Q: The target is a chalcone isomerase domain-containing protein: MNSLRKYRVIAAIVFMLLPAEGYAMENNAPWKSMKLVGEGKLSFLFWDIYYARLYSADGRYQEQAYPLALELTYLRDFTKQQLVEETAKQWKKLGFEDETKTQTWLSRLSELWPDVEEKQSITLYIDNQNRSFFYFNAELLGQIDDAEFSQAFLAIWLSEDTSAPEVRKKLIASL

The starting binder is a nanobody: QVQLQESGGGLVQAGGSLRLSCAASGNLSSILFAGWYRQAPGKEREFVAAIDSKGETKYADSVKGRFTISRDNAKNTVYLQMNSLKPEDTAVYYCASEFDDYWGQGTQVTVSS

Predicted structure:
């Protein structure tokens, strides 16, 4: 008698934990339904590093206008430790001095990011509510619940003080 | 921060050899890219050699076949082996790393005829 009730509850819980495949497919790579703003390639010496692509709702860049996506497609392999160390370097060059906040963000990125191989992508997607989500290729890695994060991370490419001004110019389609 | 320290420069006769070292220290788990540049008196700084994290190398044509760049990842150190040295190799040699964001102070190489 009691075992049949437990199985009915367990079956309902299992059914509720199996989300519809259509929902998961619809959340896959939300920037692919957005408009491309621009594309730039980062190179160093004779090595190509990545393609960067910026997506927005209307295909134009406006500061703090969301949703927005920045897709990095790597042209070489990097460990996640190397990616996190480069992020830390770029934030320091941009003058982000709150080490408590940046260390919290770097720790979270180290948890989310995988190693990358050539032709693989890491994408930042920022929704209408300024919530930041990271994707590996088309798979959601997780989110960062800090509205200040999106501006700090995008600044690496989109600040006027970026270390890659030719990439920035192409990302924002400066004409 | 990251600091680069060159060593191994000096005076050598033409046809001789020197080995330069560049040790990286600070907040860096590994060197992604490292290179050697040189500047002779009255000339602009020029590229000599570079190595990436996988050990792929590039050389300036003027040093190809005579110079060898290498790395020791355990020591975060990059080397430049310079063989068959010529008087025109006389310069201050600089190490740079991480997209040329970090630079050493340079080491003098003087090749006498």

Where do they meet?

A: The target offers a hydrophobic patch (Phe44, Leu45, Phe46, Trp47, Ile49), a loop bearing Arg76 and Phe78, and a largely polar helical stretch from Gln81 to Lys93. Numbering is sequential along each chain, without an antibody scheme. All structures and outcomes come from comparing computed models, not from measurements. Each design alters the baseline, the best binder so far.

Q: The first changes are Phe99→Ile and Asp101→Glu in CDR3. Phe99 touches target Phe44, Ile49 and Glu86; Asp101 salt-bridges target Lys89 and Lys93. True or false: predicted binding weakens.

A: True, greatly. Ile99 keeps only Phe44, and Glu101 has no stable partner. Both lost packing and lost charge pairing may contribute.

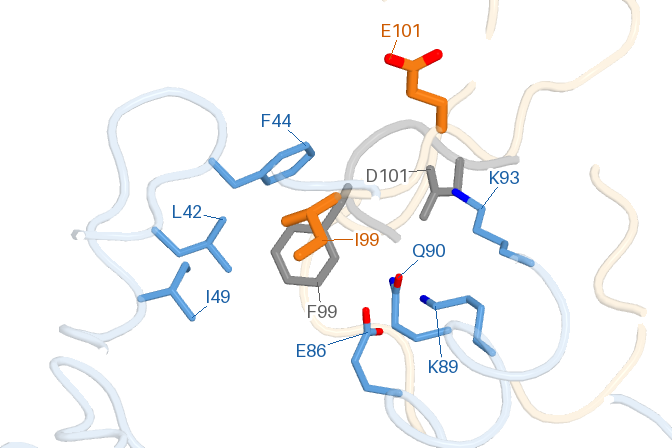
Phe99→Ile and Asp101→Glu near target Phe44, Ile49, Lys89 and Lys93, with old side chains gray, new ones orange and target residues blue. The close-ups each come from a single predicted structure, whose polar contacts are dashed; the text counts only contacts that most of the models share.

Q: What is the predicted effect of Leu32→Val in CDR1 with Lys54→Tyr in CDR2? Leu32 rests against target Phe78 and Gln82; Lys54 salt-bridges target Asp77.

A: Enhanced binding, making this the baseline. Val32 keeps both contacts. Tyr54 lies against target Arg76 and Asp77 and hydrogen-bonds to the latter's backbone, which may outweigh the lost bridge.

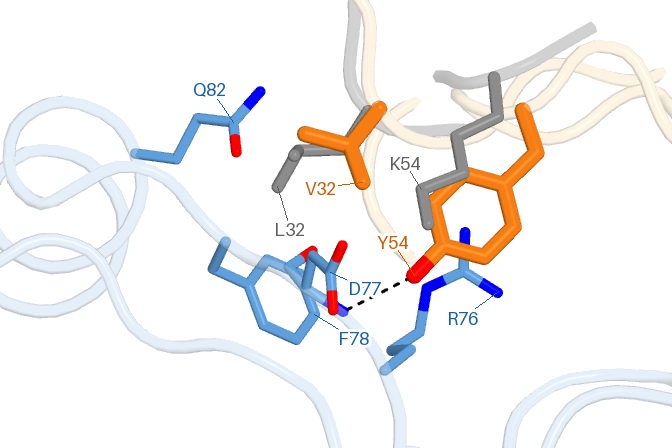
Leu32→Val and Lys54→Tyr near target Arg76, Asp77, Phe78 and Gln82.

Q: Ser30 hydrogen-bonds to target Gln82, and Asp100 touches target Phe44. With Ser30→Asn and Asp100→Pro, is modelled binding stronger or weaker?

A: Weaker. Pro100 meets target Glu85 and Lys89, while Asn30 only grazes the helix. The binder shifts and its Ser29 loses hydrogen bonding to Glu85, a possible cost.

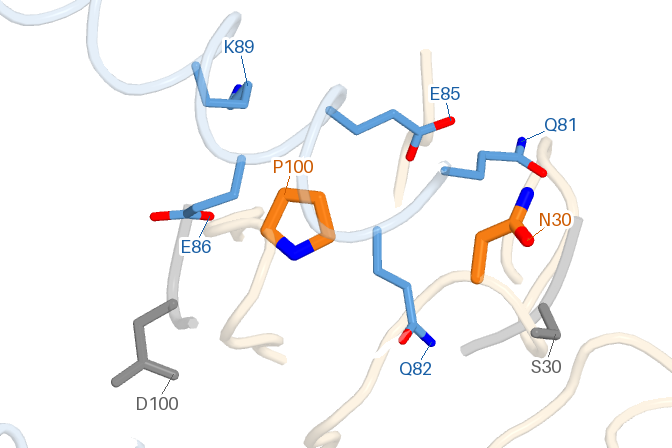
Ser30→Asn and Asp100→Pro near target Gln82, Glu85 and Lys89, with the old binder overlaid on the new pose.

Q: Ser53 skims target Arg76, while Tyr54 contacts it and neighbouring Asp77. Would Ser53→Asp with Tyr54→Asn improve predicted binding?

A: Yes, and both changes carry forward. Asp53 salt-bridges Arg76 and hydrogen-bonds to target Gln82, while Asn54 makes little contact. Pairing a carboxylate with the arginine plausibly more than repays losing the ring.

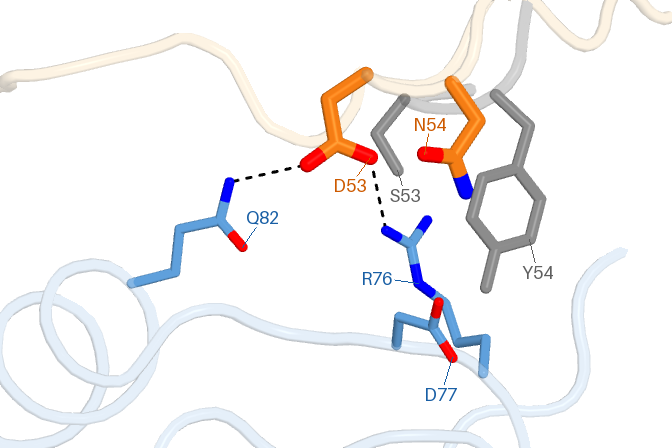
Ser53→Asp and Tyr54→Asn near target Arg76, Asp77 and Gln82.

Q: Leu28 brushes target Glu85; Phe99 touches target Phe44, Ile49 and Glu86. Is Leu28→Phe with Phe99→Leu a gain or a loss?

A: A predicted loss. Phe28 finds no lasting contact, and Leu99 retains only Phe44. Leucine seems unable to span the surface the ring covers.

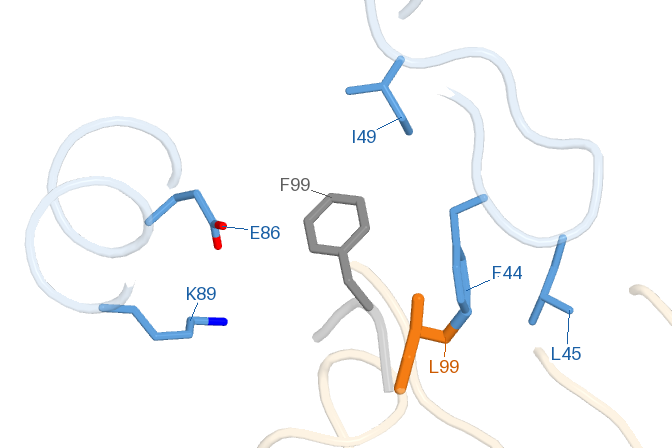
Phe99→Leu near target Phe44, Ile49 and Glu86.

Q: Take Phe99→Met and Asp101→Asn, replacing that same ring and the acid bridging target Lys89 and Lys93. Can this design out-bind the baseline?

A: No, it is predicted to fall far short. Met99 reaches only target Phe44, and neutral Asn101 disengages. Binder Asp100 picks up a bridge to Lys89, apparently too little compensation.

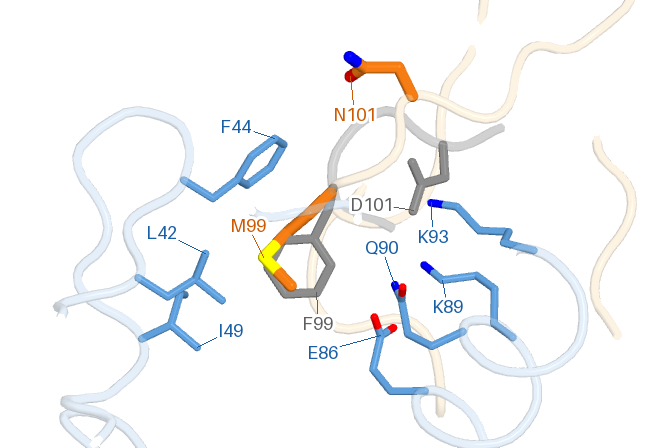
Phe99→Met and Asp101→Asn near target Phe44, Ile49, Lys89 and Lys93.

Q: Glu98's backbone hydrogen-bonds to target Lys89, and Asp100 touches target Phe44. True or false: Glu98→Asp with Asp100→Val weakens computed binding.

A: True. Asp98 salt-bridges Lys89 and Val100 keeps Phe44, but binder Ser29 and Phe33 release target Glu85 and Arg76, respectively. The cost may lie in those CDR1 contacts.

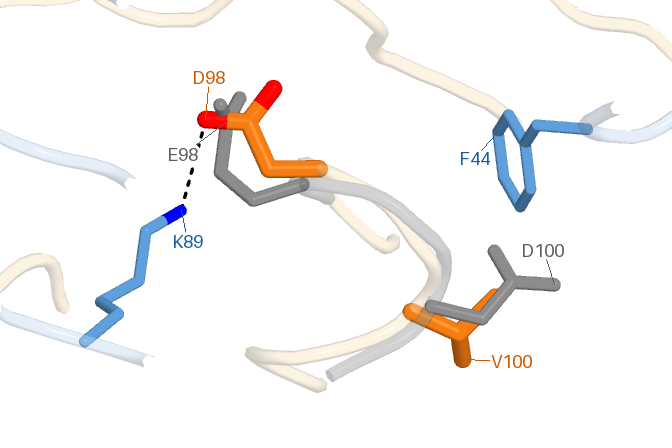
Glu98→Asp and Asp100→Val near target Phe44 and Lys89.

Q: What do Ser30→Asn and Asp100→Pro do on the present baseline, where Ser30 still bonds to target Gln82 and Asp100 touches target Phe44?

A: They enhance predicted binding, giving a new baseline. Asn30 meets target Glu85, and Pro100 lies against target Glu85, Glu86 and Lys89. Binder Glu98 gains Phe44, and binder Phe99 gains target Phe78. Rigid proline may settle CDR3 against the helix. Since this pair loses before Asp53 and Asn54 are present, its value appears to depend on context.

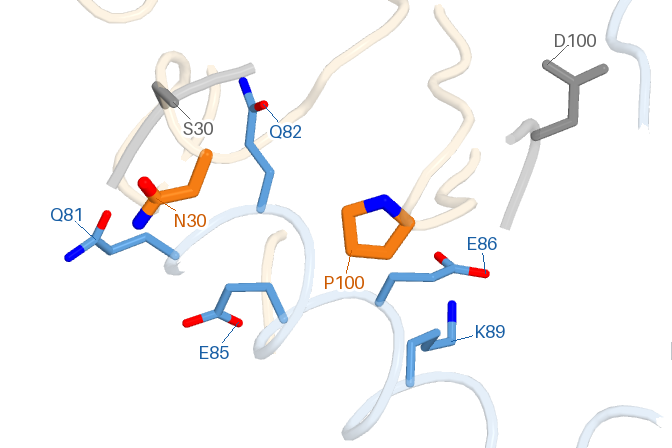
Ser30→Asn and Asp100→Pro near target Glu85, Glu86 and Lys89, with the old binder overlaid on the new pose.

Q: Ser29's backbone now bonds to target Gln82, and Phe99 nestles among target Ile49, Phe78, Leu83 and Glu86. Stronger or weaker with Ser29→Trp and Phe99→Ile?

A: Much weaker, as modelled. Trp29 hardly reaches Gln82, Ile99 misses Leu83, and binder Asp101 loses its bridge to target Lys89. Isoleucine may underfill the space, though bulky tryptophan could share the blame.

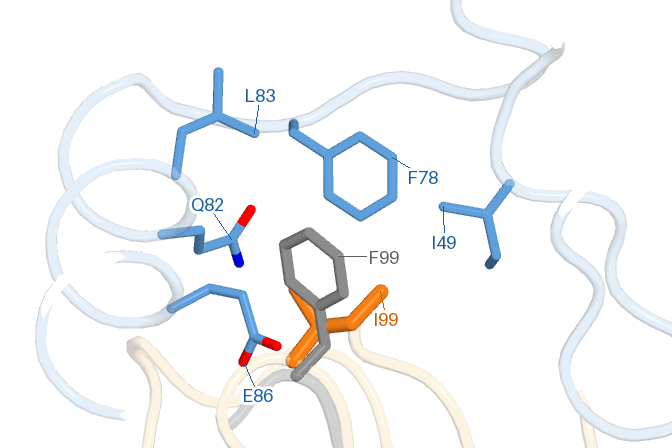
Phe99→Ile near target Ile49, Phe78, Leu83 and Glu86.

Q: Pro100 sits against the target helix, where Asp101 bridges target Lys89 and Lys93. Would Pro100→Lys with Asp101→Glu be an improvement?

A: No, a large predicted setback. Lys100 moves to target Phe44, and Glu101 holds only Lys93. Binder Glu98 also nears target Glu86, suggesting a rearranged loop with repelling charges.

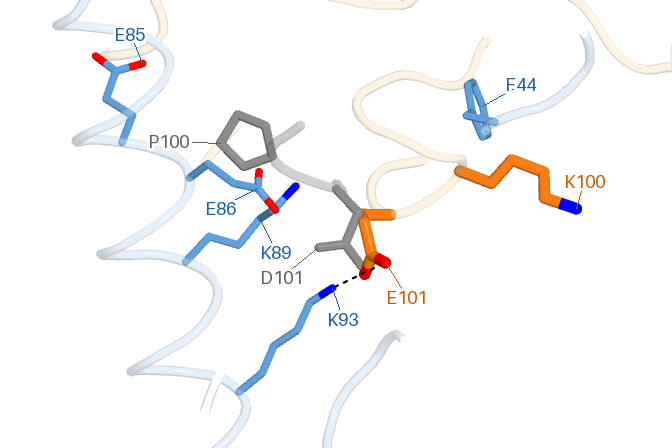
Pro100→Lys and Asp101→Glu near target Phe44, Glu86, Lys89 and Lys93.

Q: Lys58 leans on target Phe46 and Trp47, and Pro100 on the helix. Is Lys58→Arg with Pro100→Ile a gain or a loss?

A: A large computed loss. Arg58 keeps Trp47 and bonds to target Leu45's backbone, but Ile100 turns to target Phe44. Binder Phe99 leaves target Phe78 and Leu83, again hinting that proline organises this baseline's CDR3.

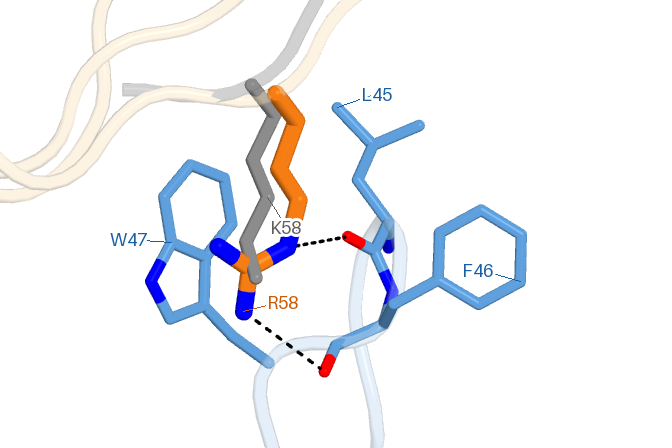
Lys58→Arg near target Leu45, Phe46 and Trp47.

Q: Ile31 has no consistent target contact, while Tyr102 touches target Lys89. Can Ile31→Leu with Tyr102→Thr beat the baseline?

A: No, predicted binding falls far short. Neither new residue engages, and binder Phe99 loses target Ile49, Phe78 and Leu83. Either original residue might support the loops indirectly.

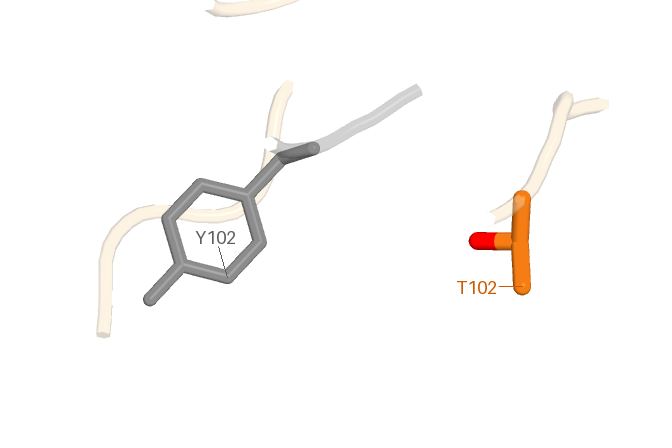
Tyr102→Thr, with the old binder overlaid on the new pose and no target residue near enough to draw.

Q: Lys58 contacts target Phe46 and Trp47; Asp101 pairs with target Lys89 and Lys93. True or false: Lys58→Thr with Asp101→Pro weakens expected binding.

A: True. Thr58 keeps both aromatic contacts, and Pro101 touches Lys89 and preserves a backbone hydrogen bond to it. The missing salt bridges are the likeliest cost.

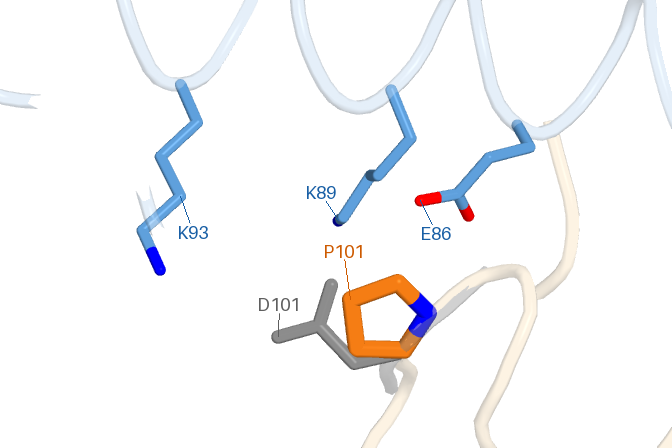
Asp101→Pro near target Glu86, Lys89 and Lys93.

Q: Ile51 grazes target Trp47, and Glu98 rests on target Phe44. What follows from Ile51→Phe with Glu98→Pro?

A: Sharply reduced predicted binding. Both positions keep similar contacts, so these do not explain it. The binder shifts, however, and its Val32 leaves target Phe78 and Gln82, suggesting an indirect effect on shape.

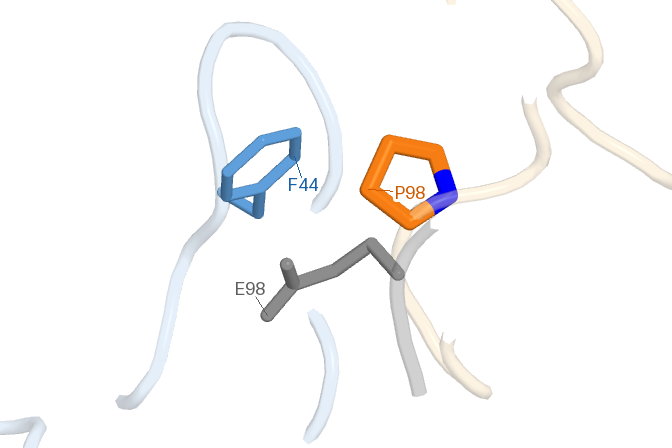
Glu98→Pro near target Phe44.

Q: Asp53 engages target Arg76 and Gln82; Glu56 hydrogen-bonds to target Trp47. Stronger or weaker with Asp53→Gly and Glu56→His?

A: Far weaker in the prediction. Gly53 loses contact and His56 only skims Trp47, probably leaving CDR2 short of polar anchors.

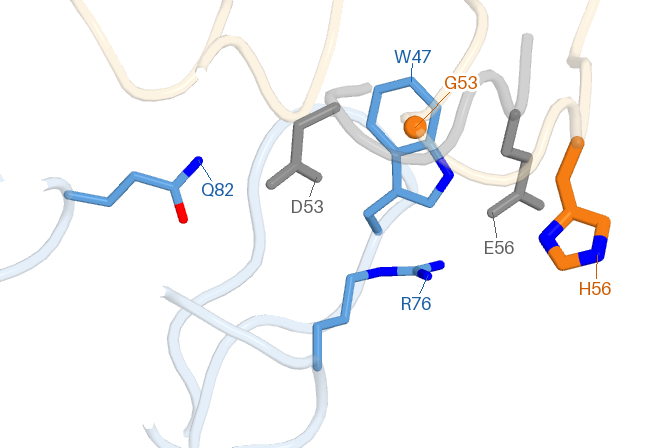
Asp53→Gly and Glu56→His near target Trp47, Arg76 and Gln82.

Q: Ile51 brushes target Trp47, while Asp52 hydrogen-bonds to it and salt-bridges target Arg76. Would Ile51→Val with Asp52→Pro improve on the baseline?

A: No, predicted binding is about equal, so the baseline stays. Val51 has no firm contact, and Pro52 rests on Trp47. A new backbone hydrogen bond from binder Asn54 to Arg76 may help offset the lost polar contacts.

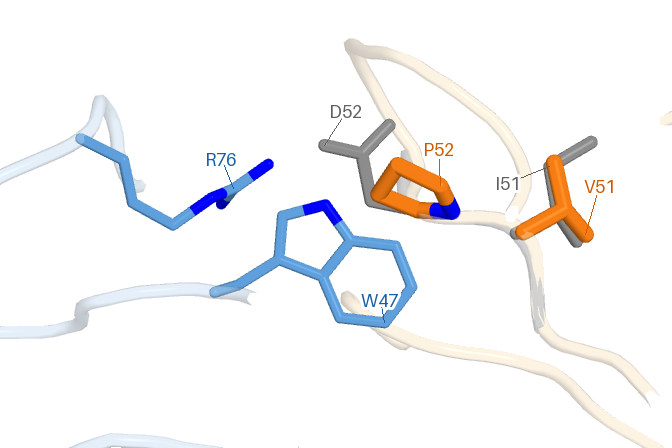
Ile51→Val and Asp52→Pro near target Trp47 and Arg76.

Q: Which design is best overall?

A: The one carrying Ser30→Asn, Leu32→Val, Ser53→Asp, Lys54→Asn and Asp100→Pro. It has a confidently modelled interface and is predicted to bind far better than the start: QVQLQESGGGLVQAGGSLRLSCAASGNLSNIVFAGWYRQAPGKEREFVAAIDDNGETKYADSVKGRFTISRDNAKNTVYLQMNSLKPEDTAVYYCASEFPDYWGQGTQVTVSS

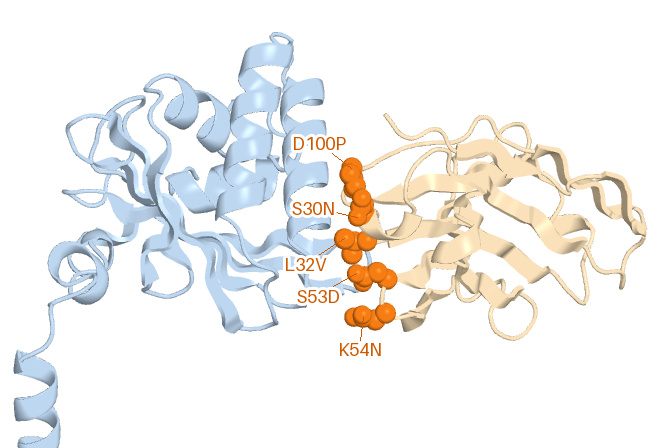
The final complex, with the target pale blue, the binder pale orange and side chains that differ from the start as orange spheres.

Q: What does this target want from a binder?

A: Changes come in pairs, so individual preferences are inferences. In CDR3, the predictions favor aromatic Phe99 against target Ile49, Phe78 and Leu83, a short acid at 101 for target Lys89 and Lys93, and Tyr102 alongside. They favor Pro100 with Asn30 against the helix once binder Asp53 and Asn54 are present.

In CDR2, they favor acids at 53 and 56, facing target Arg76 and Trp47, while the acid at 52 looks replaceable. Binder Val32 and Phe33 supply hydrophobic packing, though Phe33 is never varied. The predictions disfavor non-aromatic replacements at 99, lengthening or neutralising Asp101, and changes that push binder acids toward target Glu86.